User: What are the target and the starting design, and how do they sit together?

Reply: The target is an SCP2 domain-containing protein from Myxococcota, and the binder is an antibody Fv, numbered sequentially along each chain. The structures and binding outcomes here are all computational predictions, not experimental measurements.

User: Here are the sequences.

Target: MAETREFFEKYMPEKLVEKPNLVNEVKAVFRFDVTGAGIWVIDLKTPPGAVSEVVGDPPPADCVITVGKADWETVLDKPSYAMQLFMTGKLKASNIGLAMALQKILG

Starting design: VH: EVQLVESGGGLVQPGGSLRLSCAASGFTFSDSVMTWVRQAPGKGLEWVSVIESEGNTYYADSVKGRFTISRHNSKNTLFLQMNSLRAEDTAVYYCARAVNKQILDVWGQGTTVTVSS VL: DIQMTQSPSSLSASVGDRVTITCRASQSIYGVVNWYQQKPGKAPKLLIFASSYLQTGAPSRFSGSGSGTDFTLTISSLQPEDFATYYCQQYGLKNPYTFGQGTKLEIK

This is the structural model for those sequences.
């Protein structure tokens, strides 16, 4: 079972430790605006990478992903749903190429 | 099932005005990003204008100040008001829906505007 | 304005041929392109989106690839109904929608 807070606070930090080359492969900052849950930044531009919850004004990012909590948790369970959500507008991505690169790597 | 139907094209003198309409059906129009794209005879596609679901509008430099995009959400209709028309505005005008602002996934059949003396 | 340069500007090919059309963006590292097919007298129709995804209903002989600034559209086995002009398009530069000049494909 996938959960939004567990993804950003446990899974992603552990993934950054397991795969120290992610920053070199991606070289971008991602912001996730998860409606009903919160806002997180995944920094894959500055080694060794970092994940943080946004408090206050959201910072700029190279790719901003906007999605509802329930839809996001569906994507965490089954990543192939992301494109369906994207084509229906339920998942927004300001840079499709970066979003696809991140999804492929996390896979 | 998703359909876009343009109307309002015709022959107009330079300096004249024309208003194009695009009737939409088969989707939630008020949530959509809508665009106008034109194609001069024998030429490629040229973006003209976009209106976002929140009402923000953007224009190509070639039409800025002369054209106004607008929408009537309760009537599922997109408009393009074209003022101060020039010969180089002669084209087929298409309306199109943009998915995630970025992808023009549904196009109308187009309406022809001819600007000549 | 961004430049989206397609090549070739036109080509003729036989039914059954493998055809490749290219599109070059003047800048973009993680950019993607969309591909549209336009038959004579008809509106453009979305064919490929996000560089490599086939639009629902498009024939599987069409594929897209590319990254950075160089993108391709490939038809694996050309059919008579593929006679059309093909446009690439990028989003998010100075103008939100920038199209290539088009590639006219004629069937011999």
């Amino acid at each position: 079972m996938a959960e939004t807070r567990e993804f950003f606070e446990k899974y992603m930090p552990e993934k950054l430790v397991e795969k120290p080359n992610l920053v070199n492969e991606v070289k971008a900052v991602f912001r996730f605006d998860v409606t009903g849950a919160g806002i997180w930044v995944i920094d894959l531009k500055t080694p060794p990478g970092a994940v943080s919850e946004v408090v206050g004004d959201p910072p700029p990012a190279d790719c901003v992903i906007t999605v509802g909590k329930a839809d996001w948790e569906t994507v965490l369970d089954k990543p192939s749903y992301a494109m369906q959500l994207f084509m229906t507008g339920k998942l927004k991505a300001s840079n499709i190429g970066l979003a696809m690169a991140l999804q492929k790597i996390l896979g | 099932e998703v359909q876009l139907v343009e109307s309002g094209g015709g022959l107009v003198q330079p300096g004249g005005s024309l208003r194009l309409s695009c009737a939409a059906s088969g989707f939630t129009f008020s949530d959509s990003v809508m665009t106008w794209v034109r194609q001069a005879p024998g030429k490629g596609l040229e973006w003209v204008s976009v209106i976002e679901s929140e009402g923000n509008t953007y224009y190509a430099d070639s039409v800025k100040g002369r054209f106004t995009i607008s929408r009537h959400n309760s009537k599922n209709t997109l408009f393009l008001q074209m003022n101060s028309l020039r010969a180089e505005d002669t084209a087929v005008y298409y309306c199109a829906r943009a998915v995630n602002k970025q992808i023009l996934d549904v196009w109308g059949q187009g309406t022809t505007v001819t600007v000549s003396s | 304005d961004i430049q989206m340069t397609q090549s070739p500007s036109s080509l003729s090919a036989s039914v059954g041929d493998r055809v490749t059309i290219t599109c070059r963006a003047s800048q973009s590292i993680y950019g993607v392109v969309n591909w549209y097919q336009q038959k004579p007298g008809k509106a453009p129709k979305l064919l490929i989106f996000a560089s490599s995804y086939l639009q629902t209903g498009a024939p599987s002989r069409f594929s897209g690839s590319g990254s950075g600034t160089d993108f391709t559209l490939t038809i694996s086995s050309l059919q008579p109904e593929d006679f059309a002009t093909y446009y690439c398009q990028q989003y998010g530069l100075k103008n939100p929608y920038t199209f290539g000049q088009g590639t006219k494909l004629e069937i011999k």

Which residues meet?

Reply: In CDR-H3, heavy-chain Val99 rests on target Met87 and Ile103 on target Phe86. Heavy-chain Asn100 hydrogen-bonds to the target backbone at Phe86, Leu91 and Ala93, while Gln102 bonds to the Ala93 backbone and touches target Ile96.

Light-chain Tyr30 hydrogen-bonds to the backbone of target Glu25 and Val26 and lies against Gly97, Leu98 and Ala101. Light-chain Val32 meets target Ile96, Phe49 covers target Met83 and Met87, and Tyr53 also touches Met83.

User: What happens with heavy-chain Val99→Leu and Gln102→Leu plus light-chain Tyr30→Ser?

Reply: This variant is expected to be a much weaker binder, so the parent sequence, the best so far, stays. No reliable pose emerges. Leucine lacks glutamine's hydrogen-bonding amide and serine lacks tyrosine's ring, but the trial cannot single out a cause.

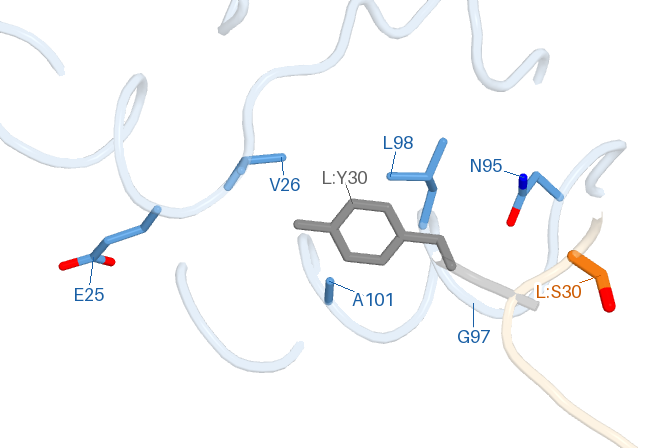
Light-chain Tyr30→Ser, overlaid on the earlier pose near target Glu25, Val26 and Leu98, with the old side chain gray, the new orange and target residues blue. Each close-up shows one of several predicted models, with close polar atoms joined by dashes; only those that persist from model to model count as bonds in the text.

User: And light-chain Pro96→Phe, in CDR-L3?

Reply: It is expected to be a stronger binder and becomes the parent sequence. Neither residue keeps steady contact with the target, but heavy-chain Ile103 now reaches target Met87. The ring may help indirectly by adjusting the neighboring loops.

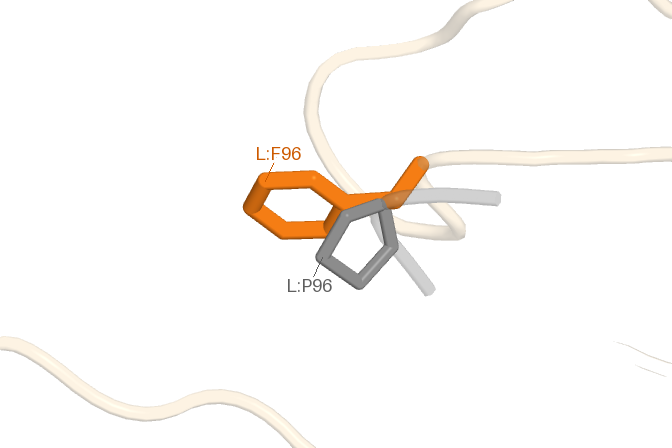
Light-chain Pro96→Phe, with no target residue close enough to draw.

User: What about heavy-chain Ile103→Val?

Reply: A stronger binder is expected, and the replacement is carried forward. Both residues sit against target Phe86 and Met87, so the contacts do not explain the gain. Valine, one carbon smaller, may fit this hydrophobic spot more comfortably.

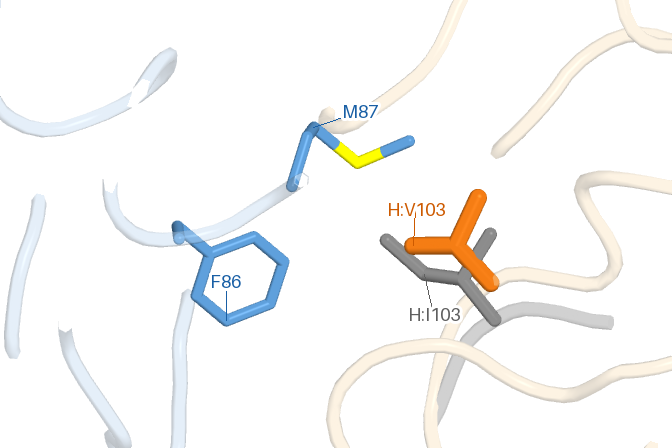
Heavy-chain Ile103→Val beside target Phe86 and Met87.

User: How does light-chain Tyr30→Phe fare?

Reply: Predicted binding is about the same, and the parent sequence keeps tyrosine. Removing the hydroxyl loses the hydrogen bonds to target Glu25 and Val26, and the Gly97 contact also goes. The ring still lies against target Val26, Leu98 and Ala101, suggesting that this packing matters more than those bonds.

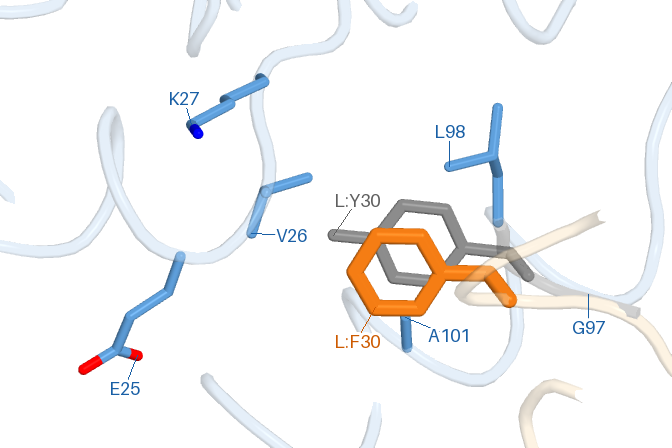
Light-chain Tyr30→Phe near target Glu25, Val26, Leu98 and Ala101.

User: What comes of heavy-chain Gln102→Thr with light-chain Ile29→Leu and Gln55→Ala?

Reply: Together they are expected to make a stronger binder, and all three enter the parent sequence. Heavy-chain Gln102 bonded to the backbone of target Ala93 and Ile96, whereas threonine only grazes Phe86. Light-chain position 29 has no steady contact either way, and position 55 loses a faint touch on target Met87. Meanwhile, light-chain Phe49 gains contact with target Phe86. That packing may offset the lost bonds, but no single replacement can take the credit.

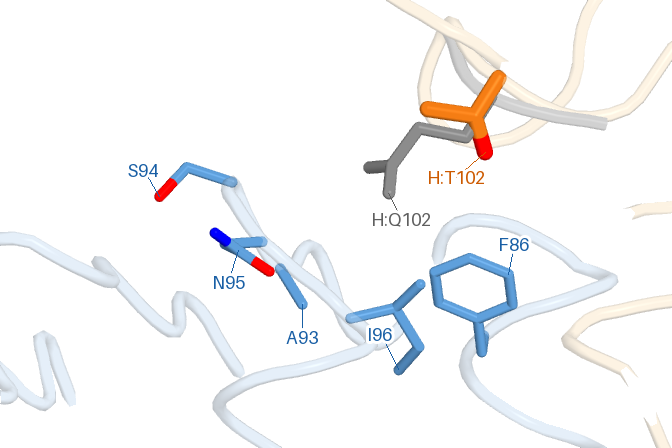
Heavy-chain Gln102→Thr near target Phe86, Ala93 and Ile96.

User: And light-chain Ala50→Met, in CDR-L2?

Reply: Expect a much weaker binder, which leaves the parent sequence unchanged. Alanine touches target Met100, and methionine adds Phe86 and Ile96. Heavy-chain Thr102 also reaches target Ile96, but light-chain Phe49 loses Phe86 and Tyr30 loses its bond to target Glu25. The longer side chain seems to crowd its neighbors out of position.

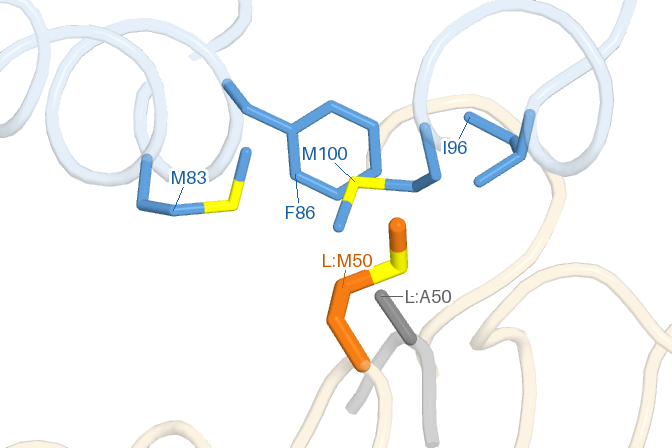
Light-chain Ala50→Met among target Met83, Phe86, Ile96 and Met100.

User: What does light-chain Val32→Met do?

Reply: It is expected to give a much weaker binder and is dropped. Valine only brushes target Ile96, Gly97 and Met100, while methionine presses on Ile96. Light-chain Tyr30 loses its backbone bonds and its Gly97 contact, picking up target Asn95. The extra length probably disturbs how CDR-L1 sits.

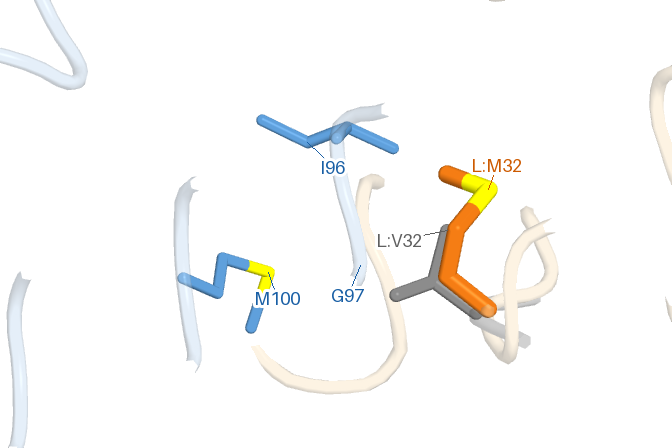
Light-chain Val32→Met beside target Ile96, Gly97 and Met100.

User: And light-chain Val32→Tyr?

Reply: This too is expected to be a much weaker binder, so valine stays. Tyrosine rests on target Ile96, with no contacts lost elsewhere to explain the drop. Both larger residues fare poorly, suggesting limited room here.

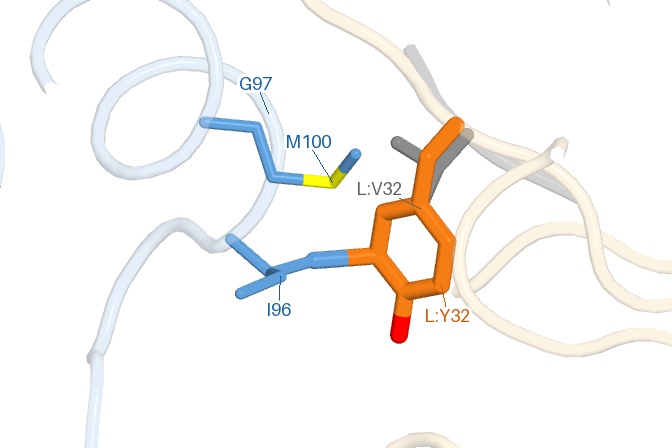
Light-chain Val32→Tyr beside target Ile96, Gly97 and Met100.

User: What about heavy-chain Asn100→Glu?

Reply: The expectation is a much weaker binder, and asparagine is retained. No dependable pose is found. Asparagine bonds to the backbone of target Phe86, Leu91 and Ala93, and its amide can both donate and accept hydrogen bonds. Glutamate is longer, charged and unable to donate, so it probably cannot reproduce that arrangement.

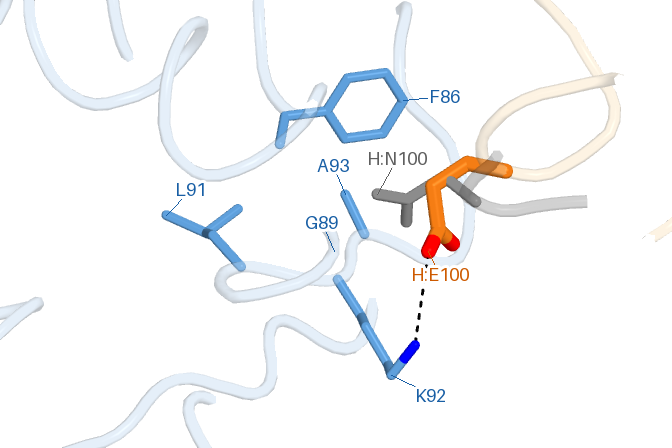
Heavy-chain Asn100→Glu near target Phe86, Leu91 and Ala93.

User: How about light-chain Phe49→Trp, in the framework?

Reply: That variant is expected to be a much weaker binder and is set aside. Tryptophan keeps phenylalanine's contacts with target Met83, Phe86 and Met87 and adds Ile96. The contacts do not explain the loss, though the larger ring may fit awkwardly.

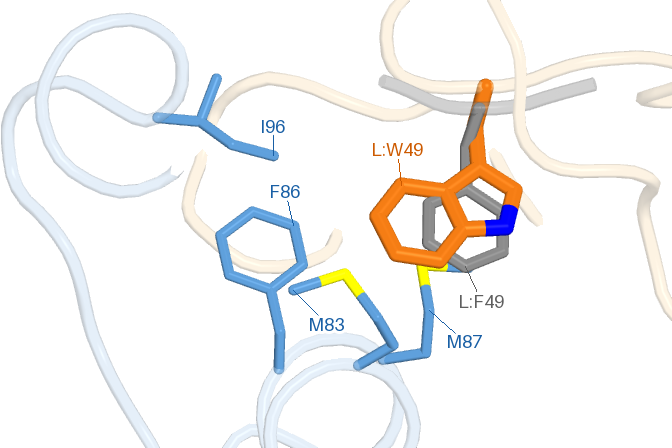
Light-chain Phe49→Trp against target Met83, Phe86, Met87 and Ile96.

User: And light-chain Phe49→Leu?

Reply: Again a much weaker binder is expected, so phenylalanine remains. Leucine holds target Met83 and Met87 but misses Phe86. Being hydrophobic is apparently not enough without the ring's reach and flat shape.

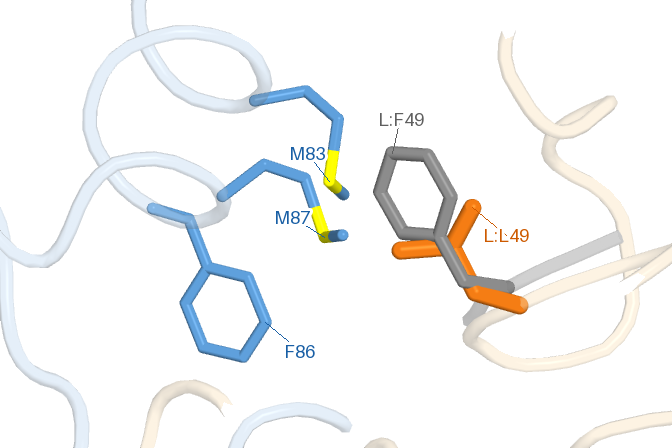
Light-chain Phe49→Leu near target Met83, Phe86 and Met87.

User: What of light-chain Phe49→Ser?

Reply: Serine is also expected to make a much weaker binder and is not kept. Small and polar, it touches only target Met87, giving up Met83 and Phe86. With larger and smaller residues both losing, phenylalanine appears well matched to this patch.

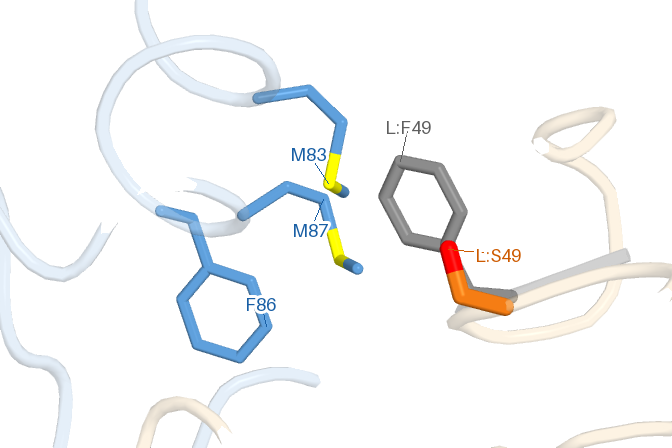
Light-chain Phe49→Ser near target Met83, Phe86 and Met87.

User: How does light-chain Tyr30→Arg compare?

Reply: It is expected to be a much weaker binder than the parent sequence, which stands. Arginine keeps the backbone bond to target Val26 and the Leu98 contact but loses Glu25, Gly97 and Ala101, while light-chain Val32 settles onto target Ile96. Since phenylalanine was tolerated, the likely problem is exchanging a ring for a flexible, charged side chain on a largely nonpolar surface.

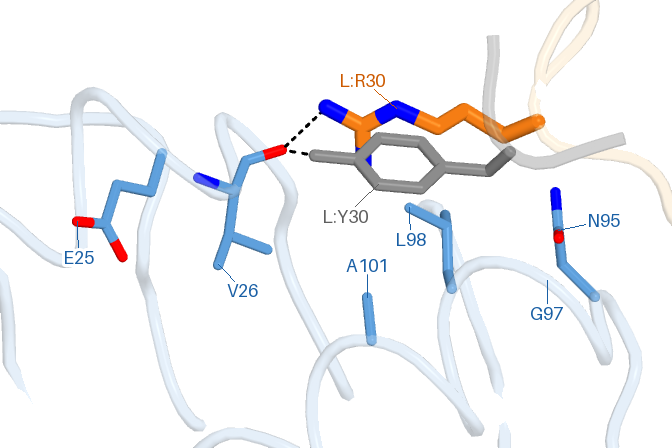
Light-chain Tyr30→Arg near target Glu25, Val26, Leu98 and Ala101.

User: What happens with heavy-chain Asn56→Glu and Thr102→Leu plus light-chain Leu29→Val?

Reply: The combination is expected to be a much weaker binder, and none of it is adopted. Heavy-chain position 56 and light-chain position 29 make no steady target contact before or after. Heavy-chain Leu102 leans on target Ile96, where threonine grazed Phe86. Light-chain Tyr30 loses its backbone bonds and target Gly97, gaining Asn95. CDR-L1 may be displaced, but the cause is not isolated.

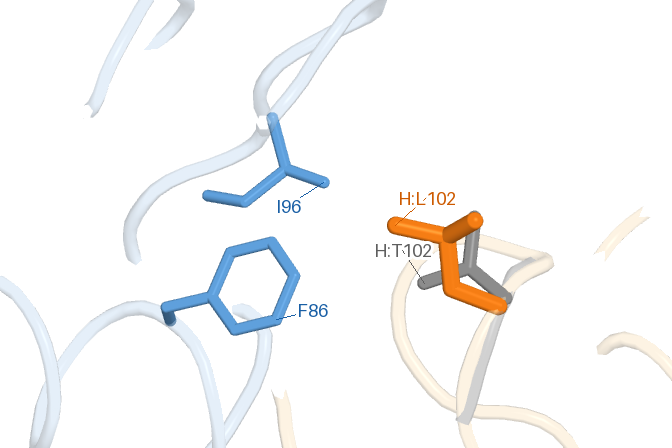
Heavy-chain Thr102→Leu near target Phe86 and Ile96.

User: And heavy-chain Leu104→Met with light-chain Tyr30→Asn and Leu93→Lys?

Reply: A weaker binder is expected, so the parent sequence holds. Heavy-chain position 104 and light-chain position 93 have no steady target contact in either form. Light-chain Asn30 trades tyrosine's packing and bonds for a backbone-to-backbone hydrogen bond with target Gly97. Losing the ring is a plausible cause, though the other replacements may contribute.

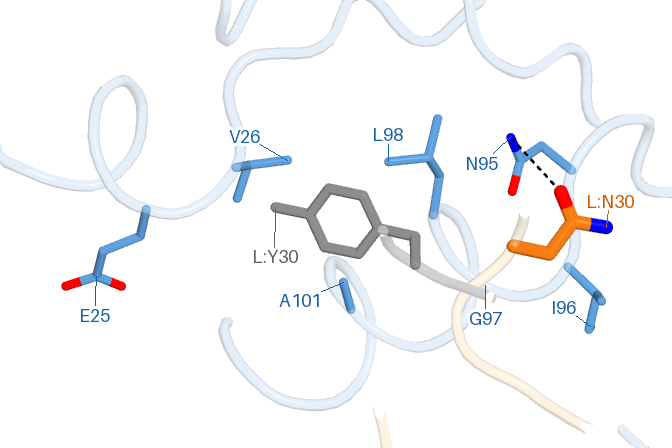
Light-chain Tyr30→Asn near target Val26, Gly97, Leu98 and Ala101.

User: Which design comes out best overall?

Reply: The one carrying heavy-chain Gln102→Thr and Ile103→Val with light-chain Ile29→Leu, Gln55→Ala and Pro96→Phe. It is expected to be a much stronger binder than the start, and its interface is modeled with confidence.

Final design: VH: EVQLVESGGGLVQPGGSLRLSCAASGFTFSDSVMTWVRQAPGKGLEWVSVIESEGNTYYADSVKGRFTISRHNSKNTLFLQMNSLRAEDTAVYYCARAVNKTVLDVWGQGTTVTVSS VL: DIQMTQSPSSLSASVGDRVTITCRASQSLYGVVNWYQQKPGKAPKLLIFASSYLATGAPSRFSGSGSGTDFTLTISSLQPEDFATYYCQQYGLKNFYTFGQGTKLEIK

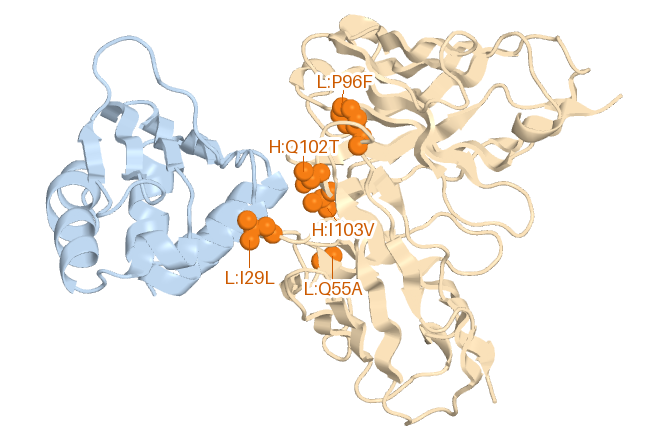
The final complex, with the target pale blue, the binder pale orange and side chains that differ from the start as orange spheres.

User: What does this target want from a binder?

Reply: The predictions favor closely fitted hydrophobic side chains on target Met83, Phe86 and Met87: phenylalanine at light-chain 49 and valines at heavy-chain 99 and 103. Light-chain Tyr53 adds cover over target Met83 and Met100. They favor asparagine at heavy-chain 100 for bonding to the target backbone, and an aromatic ring, tyrosine or phenylalanine, at light-chain 30 against target Leu98 and Ala101. Phenylalanine at light-chain 96 seems to help indirectly.

They disfavor enlarging light-chain Val32 or Ala50, moving to a larger or smaller residue at light-chain 49, and placing glutamate at heavy-chain 100 or arginine at light-chain 30. Every variant that pushes a bulkier side chain onto target Ile96 is predicted to bind more weakly, so fit appears to matter more than added contact.